# Minibinder variants against thiamine diphosphokinase

The target is thiamine diphosphokinase from Eubacteriales.

Target sequence: MKKCLVVTGGSIDISFVKDFLQNRRYDWIVAVDAGLEILSHLHIVPDEVVGDLDSVDPLVLREYKDNPSVAFEIHKPEKDETDTELALLTAAKCGYNSVDLLGALGGRMDHAISNIQLLYQFYKQGMDVSIYDAQNRLYLLGSGKVFRKSEIYGRYISFMPLTEVVEGLTLKGFKYPLNRRRIVLGTSLCISNELNGEEGIMEVEKGVLICVEAHD

Starting binder sequence: MSELLKSKLRRLQALKESFQAKSGSEIAELTDDDEIKAVLENAGDNPELIEIRDKILKVMDQIRRIKENE

Folding the sequences together gives this model.
Amino acid sequence: MKKCLVVTGGSIDISFVKDFLQNRRYDWIVAVDAGLEILSHLHIVPDEVVGDLDSVDPLVLREYKDNPSVAFEIHKPEKDETDTELALLTAAKCGYNSVDLLGALGGRMDHAISNIQLLYQFYKQGMDVSIYDAQNRLYLLGSGKVFRKSEIYGRYISFMPLTEVVEGLTLKGFKYPLNRRRIVLGTSLCISNELNGEEGIMEVEKGVLICVEAHD
Amino acid sequence: MSELLKSKLRRLQALKESFQAKSGSEIAELTDDDEIKAVLENAGDNPELIEIRDKILKVMDQIRRIKENE
């Protein structure tokens, strides 16, 4: 399993990032824009830096510019793709199977919404992307999953349609169970569910859901 | 040739040159993957050379995957 870390430039708690990375290992680490400053603060050397470097502290840039372990991919602001999108496209083309994406939810909501929608492109390509911050793990599901209380990122588990229609949504072992329910985009049926015991099972027959595992 | 592939080939070349400068092993002009891998064994126990070697191997795999995907 080849796993990539992408740290993009949205606001994120540095102490959360430190704790998050403490027991995680990545085959490839990418900093996007101001995400490089987070890695610099934590003394982590990325494999690649992507983006318009005008937003990065020049002293931080100098730290990495002379390091032969770091590749720089500089892009002009006028391009069609965001720098985060380019980093994810590169990871997919390079054969990475999953990506943890940090710094995608903080600050401006238009950036956060764009980053969430962007996951669908990579879901379709078979690359698993999870967005994390201090309270949330967000990812896409189009097939069954077993949730275990020992493994969930937070006690609240929410399912929202990403596709216009989701068919056959079944939740067993959840506080609010469902049996082969049809869900349409724009409803709030499956927000803030919880596991009823140690294990819950989600099944879906058609469509794609946004899943959020969250805590206060 | 895609811009991504060109970028990764330039990256690979820079890494090979760095390995050659630090090890003295002739690798910068090698293009055959098996010959490159053979020379990379000269990293031995040197942590700095091991780091560069591991990066070369990762970039070589990335290039192979890109070529498979076009």
């Amino acid at each position: 399993m080849k796993k990539c870390l992408v740290v993009t430039g949205g606001s994120i708690d540095i102490s959360f990032v430190k704790d998050f990375l403490q027991n995680r290992r990545y085959d490839w680490i990418v900093a996007v824009d101001a995400g490089l400053e987070i890695l610099s603060h934590l003394h982590i050397v990325p494999d690649e830096v992507v983006g318009d470097l005008d937003s990065v502290d020049p002293l931080v840039l100098r730290e990495y510019k002379d390091n032969p372990s770091v590749a720089f991919e500089i892009h002009k602001p006028e391009k069609d793709e965001t720098d985060t999108e380019l980093a994810l496209l590169t990871a997919a083309k390079c054969g990475y199977n999953s990506v943890d994406l940090l710094g995608a939810l903080g600050g401006r909501m238009d950036h956060a919404i764009s980053n969430i929608q962007l996951l669908y492109q990579f879901y379709k390509q078979g690359m698993d992307v999870s967005i994390y911050d201090a309270q949330n793990r967000l990812y896409l599901l189009g097939s069954g999953k077993v949730f275990r209380k020992s493994e969930i990122y937070g006690r609240y588990i929410s399912f929202m349609p990403l596709t216009e229609v989701v068919e056959g949504l079944t939740l067993k072992g959840f506080k609010y169970p469902l049996n082969r329910r049809r869900i349409v985009l724009g409803t709030s049926l499956c927000i803030s569910n919880e596991l009823n015991g140690e294990e819950g099972i989600m099944e879906v027959e058609k469509g794609v859901l946004i899943c959020v595992e969250a805590h206060d | 040739m895609s811009e991504l592939l060109k970028s990764k080939l330039r990256r690979l070349q820079a890494l090979k040159e760095s390995f050659q400068a630090k090890s003295g092993s002739e690798i910068a002009e090698l293009t055959d993957d098996d010959e490159i891998k053979a020379v990379l064994e000269n990293a031995g126990d040197n942590p700095e050379l091991i780091e560069i070697r591991d990066k070369i191997l990762k970039v070589m795999d990335q290039i192979r995957r890109i070529k498979e995907n076009e």

Every structure and outcome here comes from computation, and none has been measured in an experiment.

## Helices 1 and 3 along the target surface

The first variant, D61Q/Q62D, changes neighbouring residues on binder helix 3. In the starting design, D61 forms a salt bridge with target K2, while Q62 rests against target W28 and C94 and hydrogen-bonds to Y96. The pair is predicted to be severely damaging, and the binder can no longer be placed reliably on the target. Aspartate at 62 would bring a shorter, charged side chain to a largely nonpolar patch, and glutamine at 61 gives up the charge pairing. Either could be responsible.

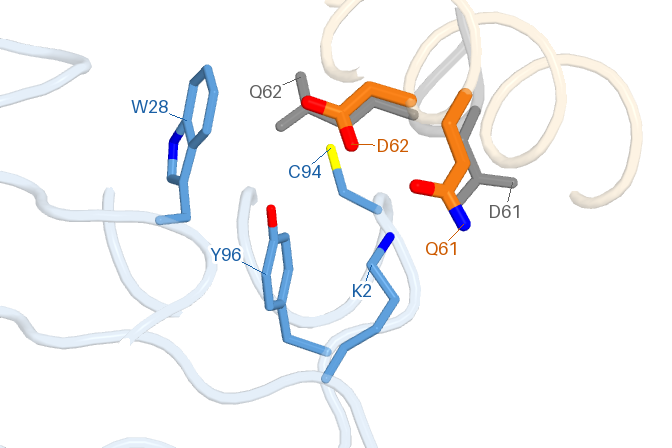
D61Q/Q62D beside target K2, W28, C94 and Y96, with old side chains in gray, new ones in orange and target residues in blue. Only one of the repeated predictions is pictured each time, with dashes for its possible hydrogen bonds; some don't hold up in repeat predictions, and the text doesn't count them.

S7N/L15I alters helix 1 of the starting design, where S7 hydrogen-bonds to target E73 and L15 only grazes target P68. This combination is predicted to be advantageous and becomes the best design so far. N7 keeps the bond to E73, I15 makes no lasting contact, and binder V59 now meets target W28. The helices may sit a little more snugly, but the contacts do not reveal which change helps.

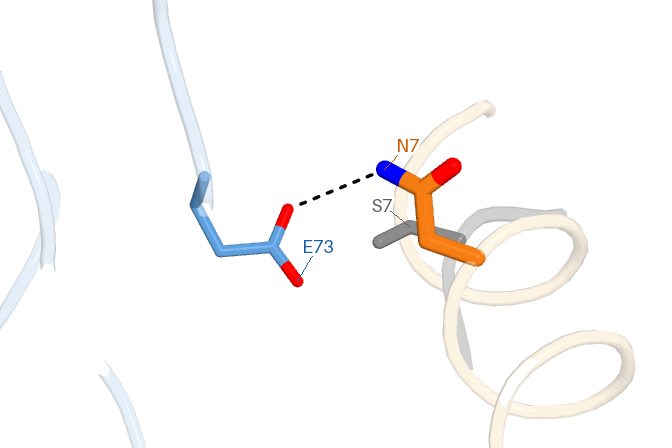
S7N next to target E73.

With those changes in place, L4E replaces a helix 1 leucine that lies against target K93. The effect is predicted to be highly damaging, with no dependable bound arrangement. Glutamate might seem a natural partner for lysine, but lysine also has a long hydrocarbon stem, and nonpolar contact with that stem is probably what leucine supplies.

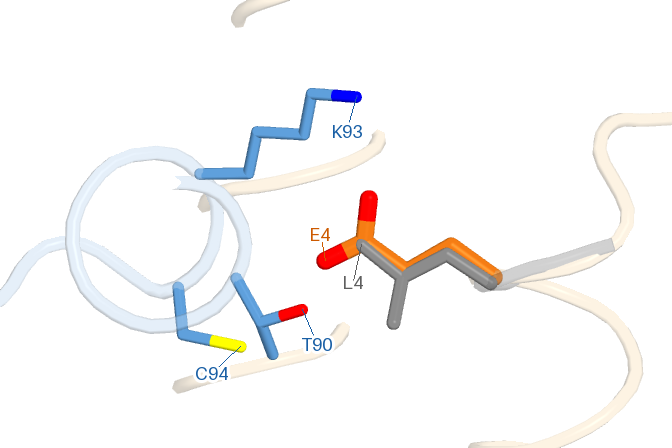
L4E laid onto the earlier design's pose, with target T90, K93 and C94.

K8R exchanges one positive residue for another on helix 1, where K8 forms a salt bridge with target E48. The swap is predicted to be tolerated, with no clear gain, so the best design so far keeps its lysine. R8 makes the same salt bridge. Binder L4 gains contact with target T90, binder R11 trades packing against target S69 for V70, and binder K58 leaves target W28. These shifts may roughly cancel.

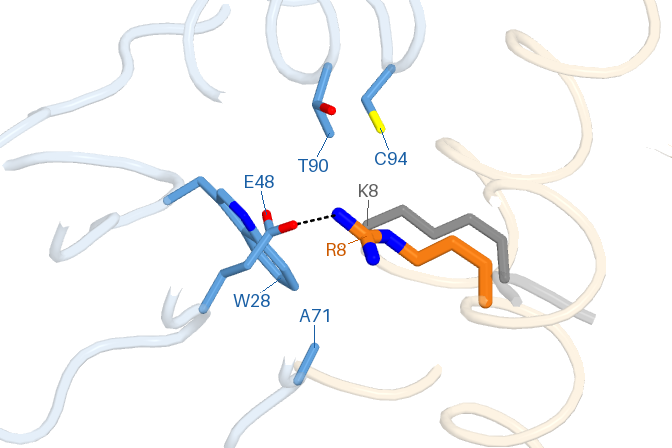
K8R among target W28, E48, A71, T90 and C94.

In L4F/D61L, the residues replaced are the leucine against target K93 and a helix 3 aspartate that has no persistent partner in the best design so far. Together the changes are predicted to be strongly damaging, and the binder's position becomes uncertain. Phenylalanine may be too bulky beside the target helix, or leucine at 61 may remove a useful negative charge near target K2. This variant cannot separate the two.

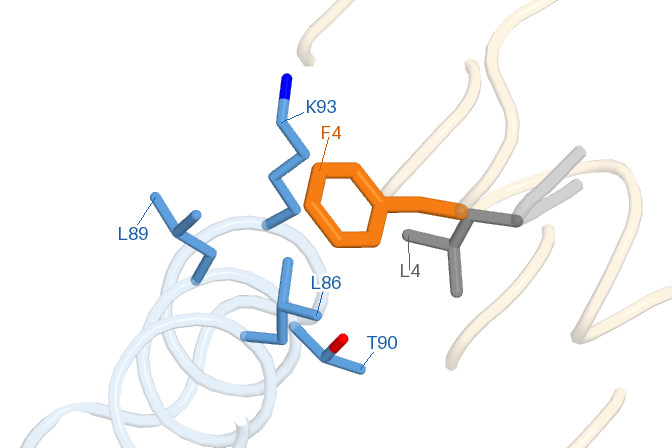
L4F with target L86, L89, T90 and K93.

Q62F puts an aromatic ring in place of the helix 3 glutamine that touches target W28 and C94 and hydrogen-bonds to Y96. This single change is predicted to be severely damaging, and no convincing complex emerges. Although the surroundings are partly aromatic, phenylalanine cannot make the hydrogen bond, and its rigid ring may not fit where a slender glutamine does.

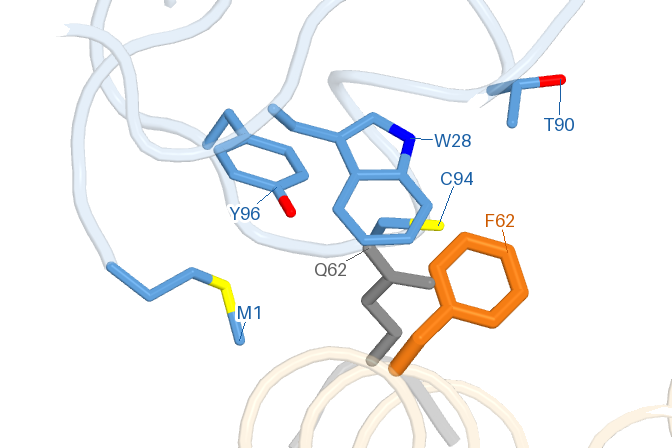
Q62F laid onto the earlier design's pose, near target W28, T90, C94 and Y96.

## Helix 1 beside the target's strands

R11M changes a helix 1 arginine that hydrogen-bonds to the backbone of target P68 and S69 and leans on S69 and A71. Methionine is predicted to be advantageous, and it joins N7 and I15 in the best design so far. M11 gives up the hydrogen bonds, stays against A71 and reaches target W28. Binder L4, S18 and K55 gain packing with target T90, P68 and D47 respectively, while binder N69 loses its bond to the backbone of target K93. The likely explanation is that the strand surface formed by W28 and A71 suits a flexible, nonpolar side chain better than a charged one.

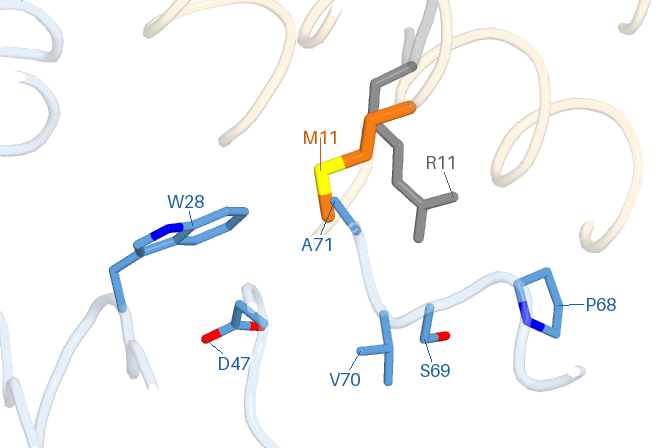
R11M with target W28, D47, P68, S69, V70 and A71.

K8R is now made in the design carrying M11, where K8 still pairs with target E48. In this setting it is predicted to be advantageous, and it is carried forward. R8 bridges to target E73 as well as E48. Binder N7 gains a hydrogen bond to the backbone of target F72, and M11 spreads onto target S69 and V70, although binder S18 and K58 lose touch with target P68 and W28 respectively. Arginine's broad charged tip is well suited to spanning neighbouring carboxylates. Only R11M distinguishes this from the earlier K8R variant, so removing the nearby arginine may let R8 take up that position.

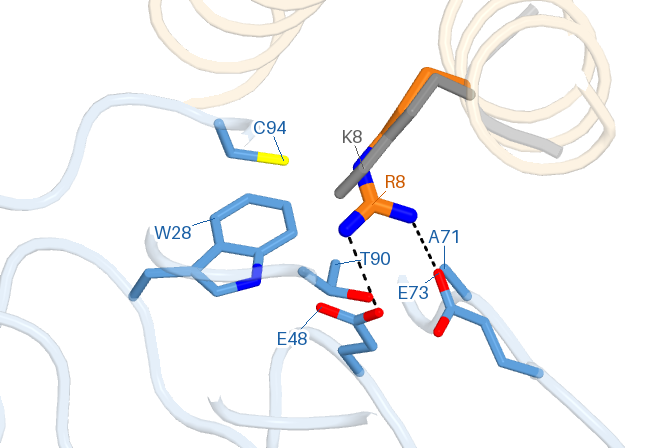
K8R with target W28, E48, A71, E73, T90 and C94.

R8Y/K55E replaces a positive residue on each contacting helix. R8 pairs with target E48 and E73. K55, on helix 3, lies along target W28, D47 and S69, forming a salt bridge with D47 and a hydrogen bond to the S69 backbone. The variant is predicted to be heavily damaging and has no trustworthy placement. Neither new residue can keep the salt bridges, and E55 would probably repel D47, though each change's share of the harm is unknown.

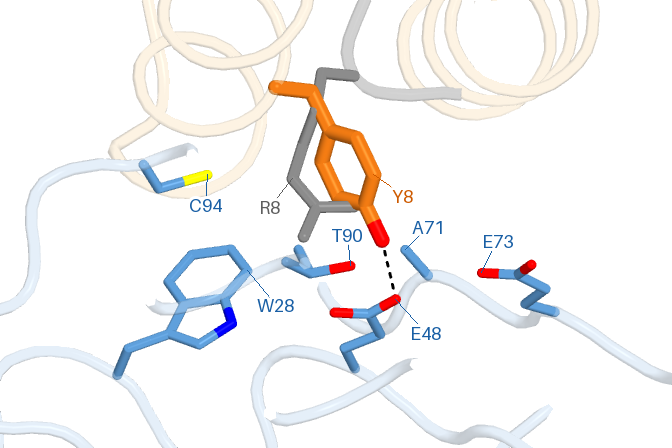
R8Y amid target W28, E48, A71, E73, T90 and C94.

R8I/M11S takes the same arginine, paired with target E48 and E73, along with the methionine that covers target W28, S69, V70 and A71. The result is predicted to be very damaging, leaving the bound geometry unresolved. Isoleucine offers the glutamates no charge, and serine is too small and polar to cover the same surface, so helix 1 plausibly loses both kinds of grip at once.

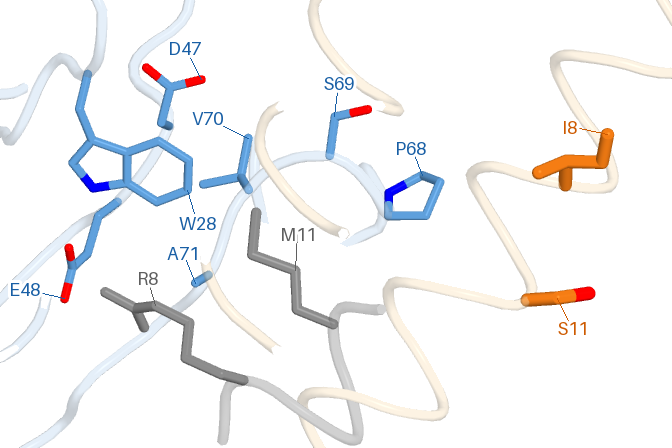
R8I/M11S laid onto the earlier design's pose, with target W28, D47, E48 and P68 through A71.

## Around target K93 and C94

R65S/I66Y lies near the end of binder helix 3. R65 touches target C94 and G95 but sits close to the like charge of target K2, and I66 also contacts C94. The pair is predicted to be damaging. S65 retains only C94, while Y66 lies against target K93 and forms a backbone-to-backbone hydrogen bond with it. Among more distant shifts, binder N7 trades its bond to target F72 for contact with E73, and M11 leaves target S69 and V70 while gaining E48. Relief of the repulsion with K2 seems not to make up for this altered seating, which could stem from either change.

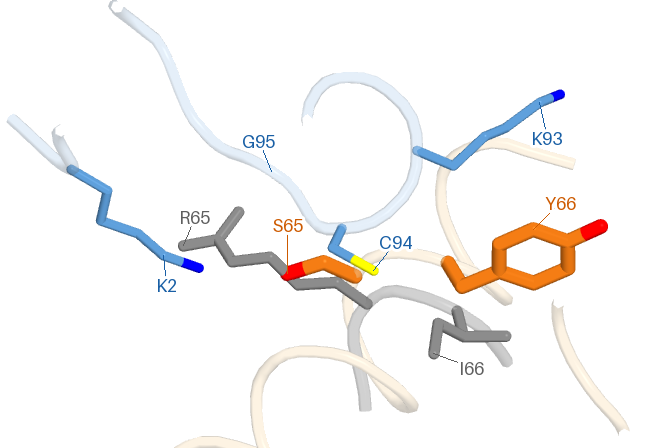
R65S/I66Y beside target K2, K93, C94 and G95.

L4T shortens the helix 1 leucine, which in the best design so far rests on target T90 and K93. Threonine is predicted to be damaging. It only brushes target E73, T90 and K93. Binder R8 loses its salt bridge with E73 and binder K58 its packing against target D27, although binder I66 picks up K93. A short, partly polar side chain probably cannot fill the space against the target helix.

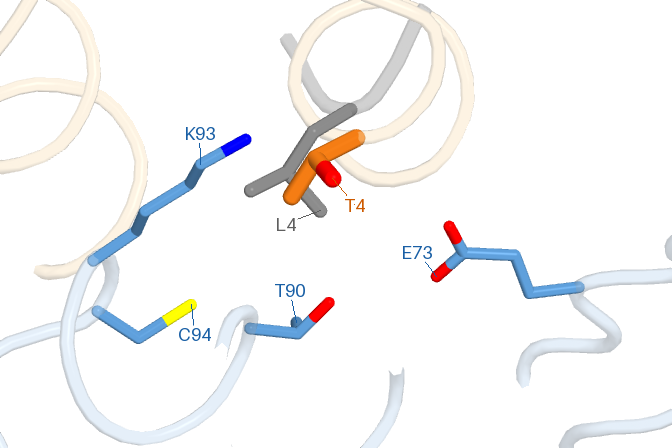
L4T near target E73, T90, K93 and C94.

Q62S puts a small polar residue in place of the glutamine, which now fits against target W28, C94 and Y96 and hydrogen-bonds to Y96. The change is predicted to be strongly damaging. S62 keeps just a faint contact with C94, and binder K55 loses its packing against target W28 and D47. New contacts from binder R8 and K58 to W28, and from I15 to target S69, do not compensate. Polarity alone appears insufficient here without glutamine's reach.

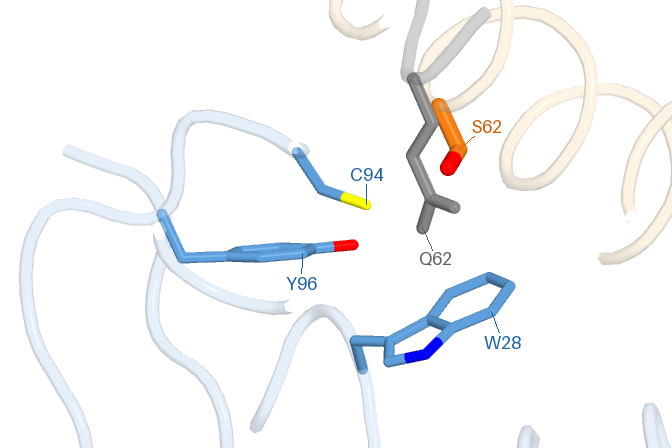
Q62S with target W28, C94 and Y96.

L4E is next made in the design carrying R8 and M11, replacing the leucine against target T90 and K93. Here too it is predicted to be highly damaging. This time E4 does form a modelled salt bridge with K93, but leucine's packing is gone, and binder K58 and Q62 lose packing with target D27 and Y96 respectively. An exposed charge pair is apparently a poor exchange for nonpolar contact at this site.

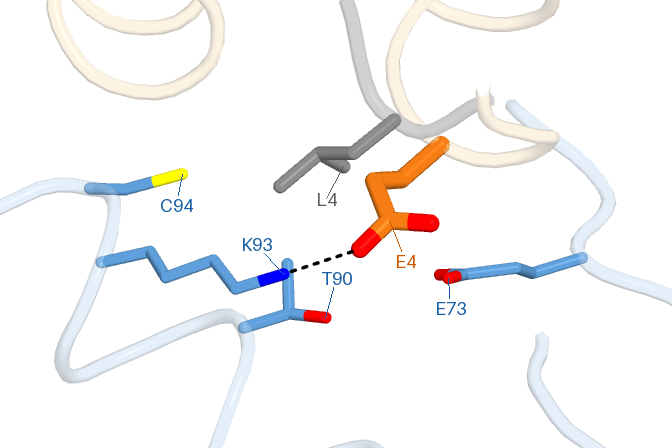
L4E alongside target E73, T90, K93 and C94.

## Helix 3 from target D47 to Y96

K55H replaces the lysine that runs along target W28, pairs with D47 and bonds to the S69 backbone. Histidine at this position is predicted to be damaging. It still touches W28 and S69, but makes neither the salt bridge nor the hydrogen bond. Since histidine is shorter and mostly uncharged, the loss suggests that lysine's charged tip matters beyond the packing of its stem.

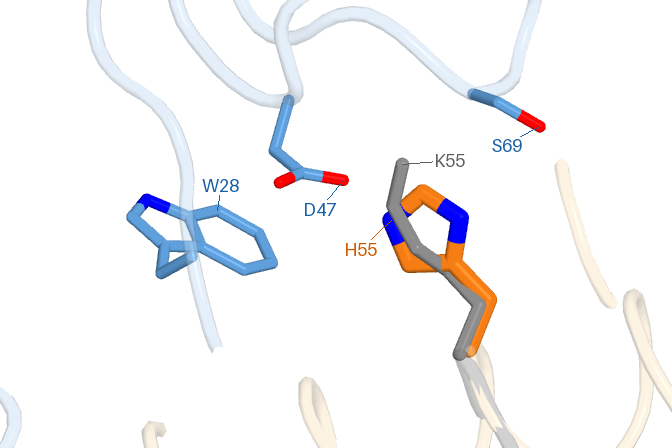
K55H beside target W28, D47 and S69.

K55I/R65K changes that same lysine, with its contacts to target W28, D47 and S69, and the arginine lying on target C94 and G95 near K2. The combination is predicted to be severely damaging, with no well-defined docking. Isoleucine's inability to pair with D47 is a plausible cause, in line with K55H, but a contribution from R65K cannot be excluded.

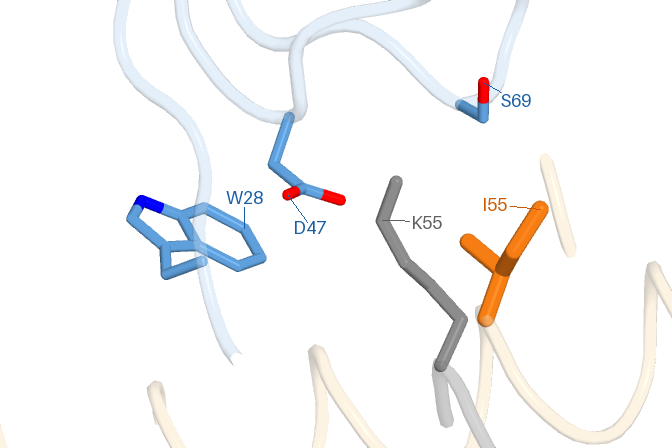
K55I with target W28, D47 and S69.

E51A trims a helix 3 glutamate that hydrogen-bonds to target S69 in the starting design but has no stable contact in the best design so far. Alanine is predicted to be tolerated, making essentially no difference, and is not carried forward. A51 has no regular partner either, which suggests that this position contributes little to the interface.

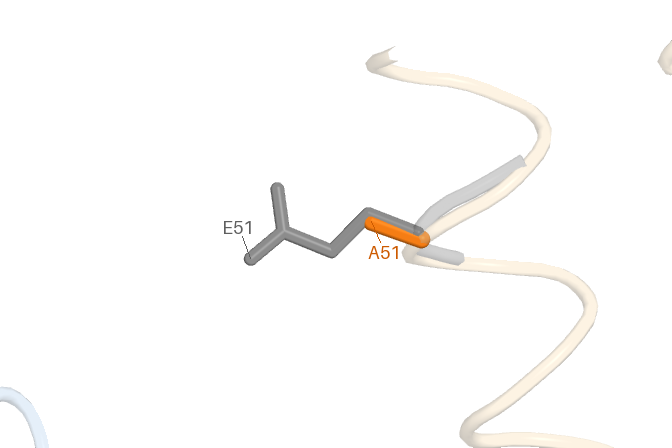
E51A, with no target residue close enough to be drawn.

N7I/Q62I swaps an amide for isoleucine on each contacting helix. N7 hydrogen-bonds to the backbone of target F72, and Q62 sits among target W28, C94 and Y96, bonding to the last. This variant is predicted to be very damaging, and the binder finds no clear position. Isoleucine's side chain can make neither hydrogen bond. The other changes at 62 make that site a likely cause, while the effect of N7I alone is unknown.

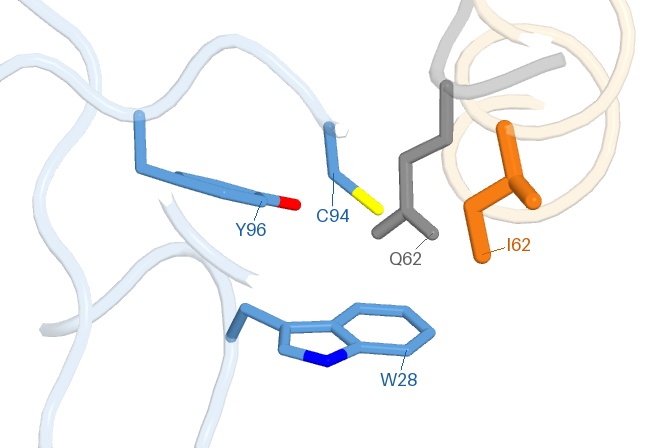
Q62I laid onto the earlier design's pose, with target W28, C94 and Y96.

## The interface as a whole

The best design overall carries S7N/K8R/R11M/L15I. Relative to the starting design, this set is predicted to be strongly advantageous, and its interface is modelled with confidence.

Final binder sequence: MSELLKNRLRMLQAIKESFQAKSGSEIAELTDDDEIKAVLENAGDNPELIEIRDKILKVMDQIRRIKENE

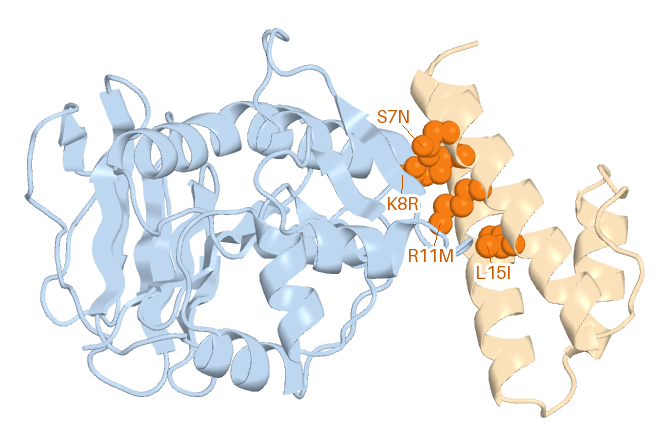
The whole final complex, with the target in pale blue, the binder in pale orange and the side chains that differ from the start as orange spheres.

The predictions favor a binder that surrounds target W28 with close packing and meets the nearby acidic residues with long, positive side chains. On helix 1, that means leucine at 4 against target T90 and K93, and a flexible, nonpolar methionine at 11 over target W28 and A71. With M11 present, arginine is preferred at 8, where it reaches target E48 and E73. N7 bonds to the target backbone, though its benefit is seen only together with I15.

On helix 3, the predictions favor lysine at 55 for target D47 and the S69 backbone, and glutamine at 62, which combines packing with a hydrogen bond to target Y96. Binder K58, V59, D61, R65 and I66 line the rest of this face, with their individual importance untested, while position 51 can spare its glutamate. The changes to avoid are a short polar or acidic residue at 4, a small or aromatic one at 62, and loss of the positive charge at 55. Paired changes that remove R8 or Q62, or replace R65 and I66 together, are also disfavored.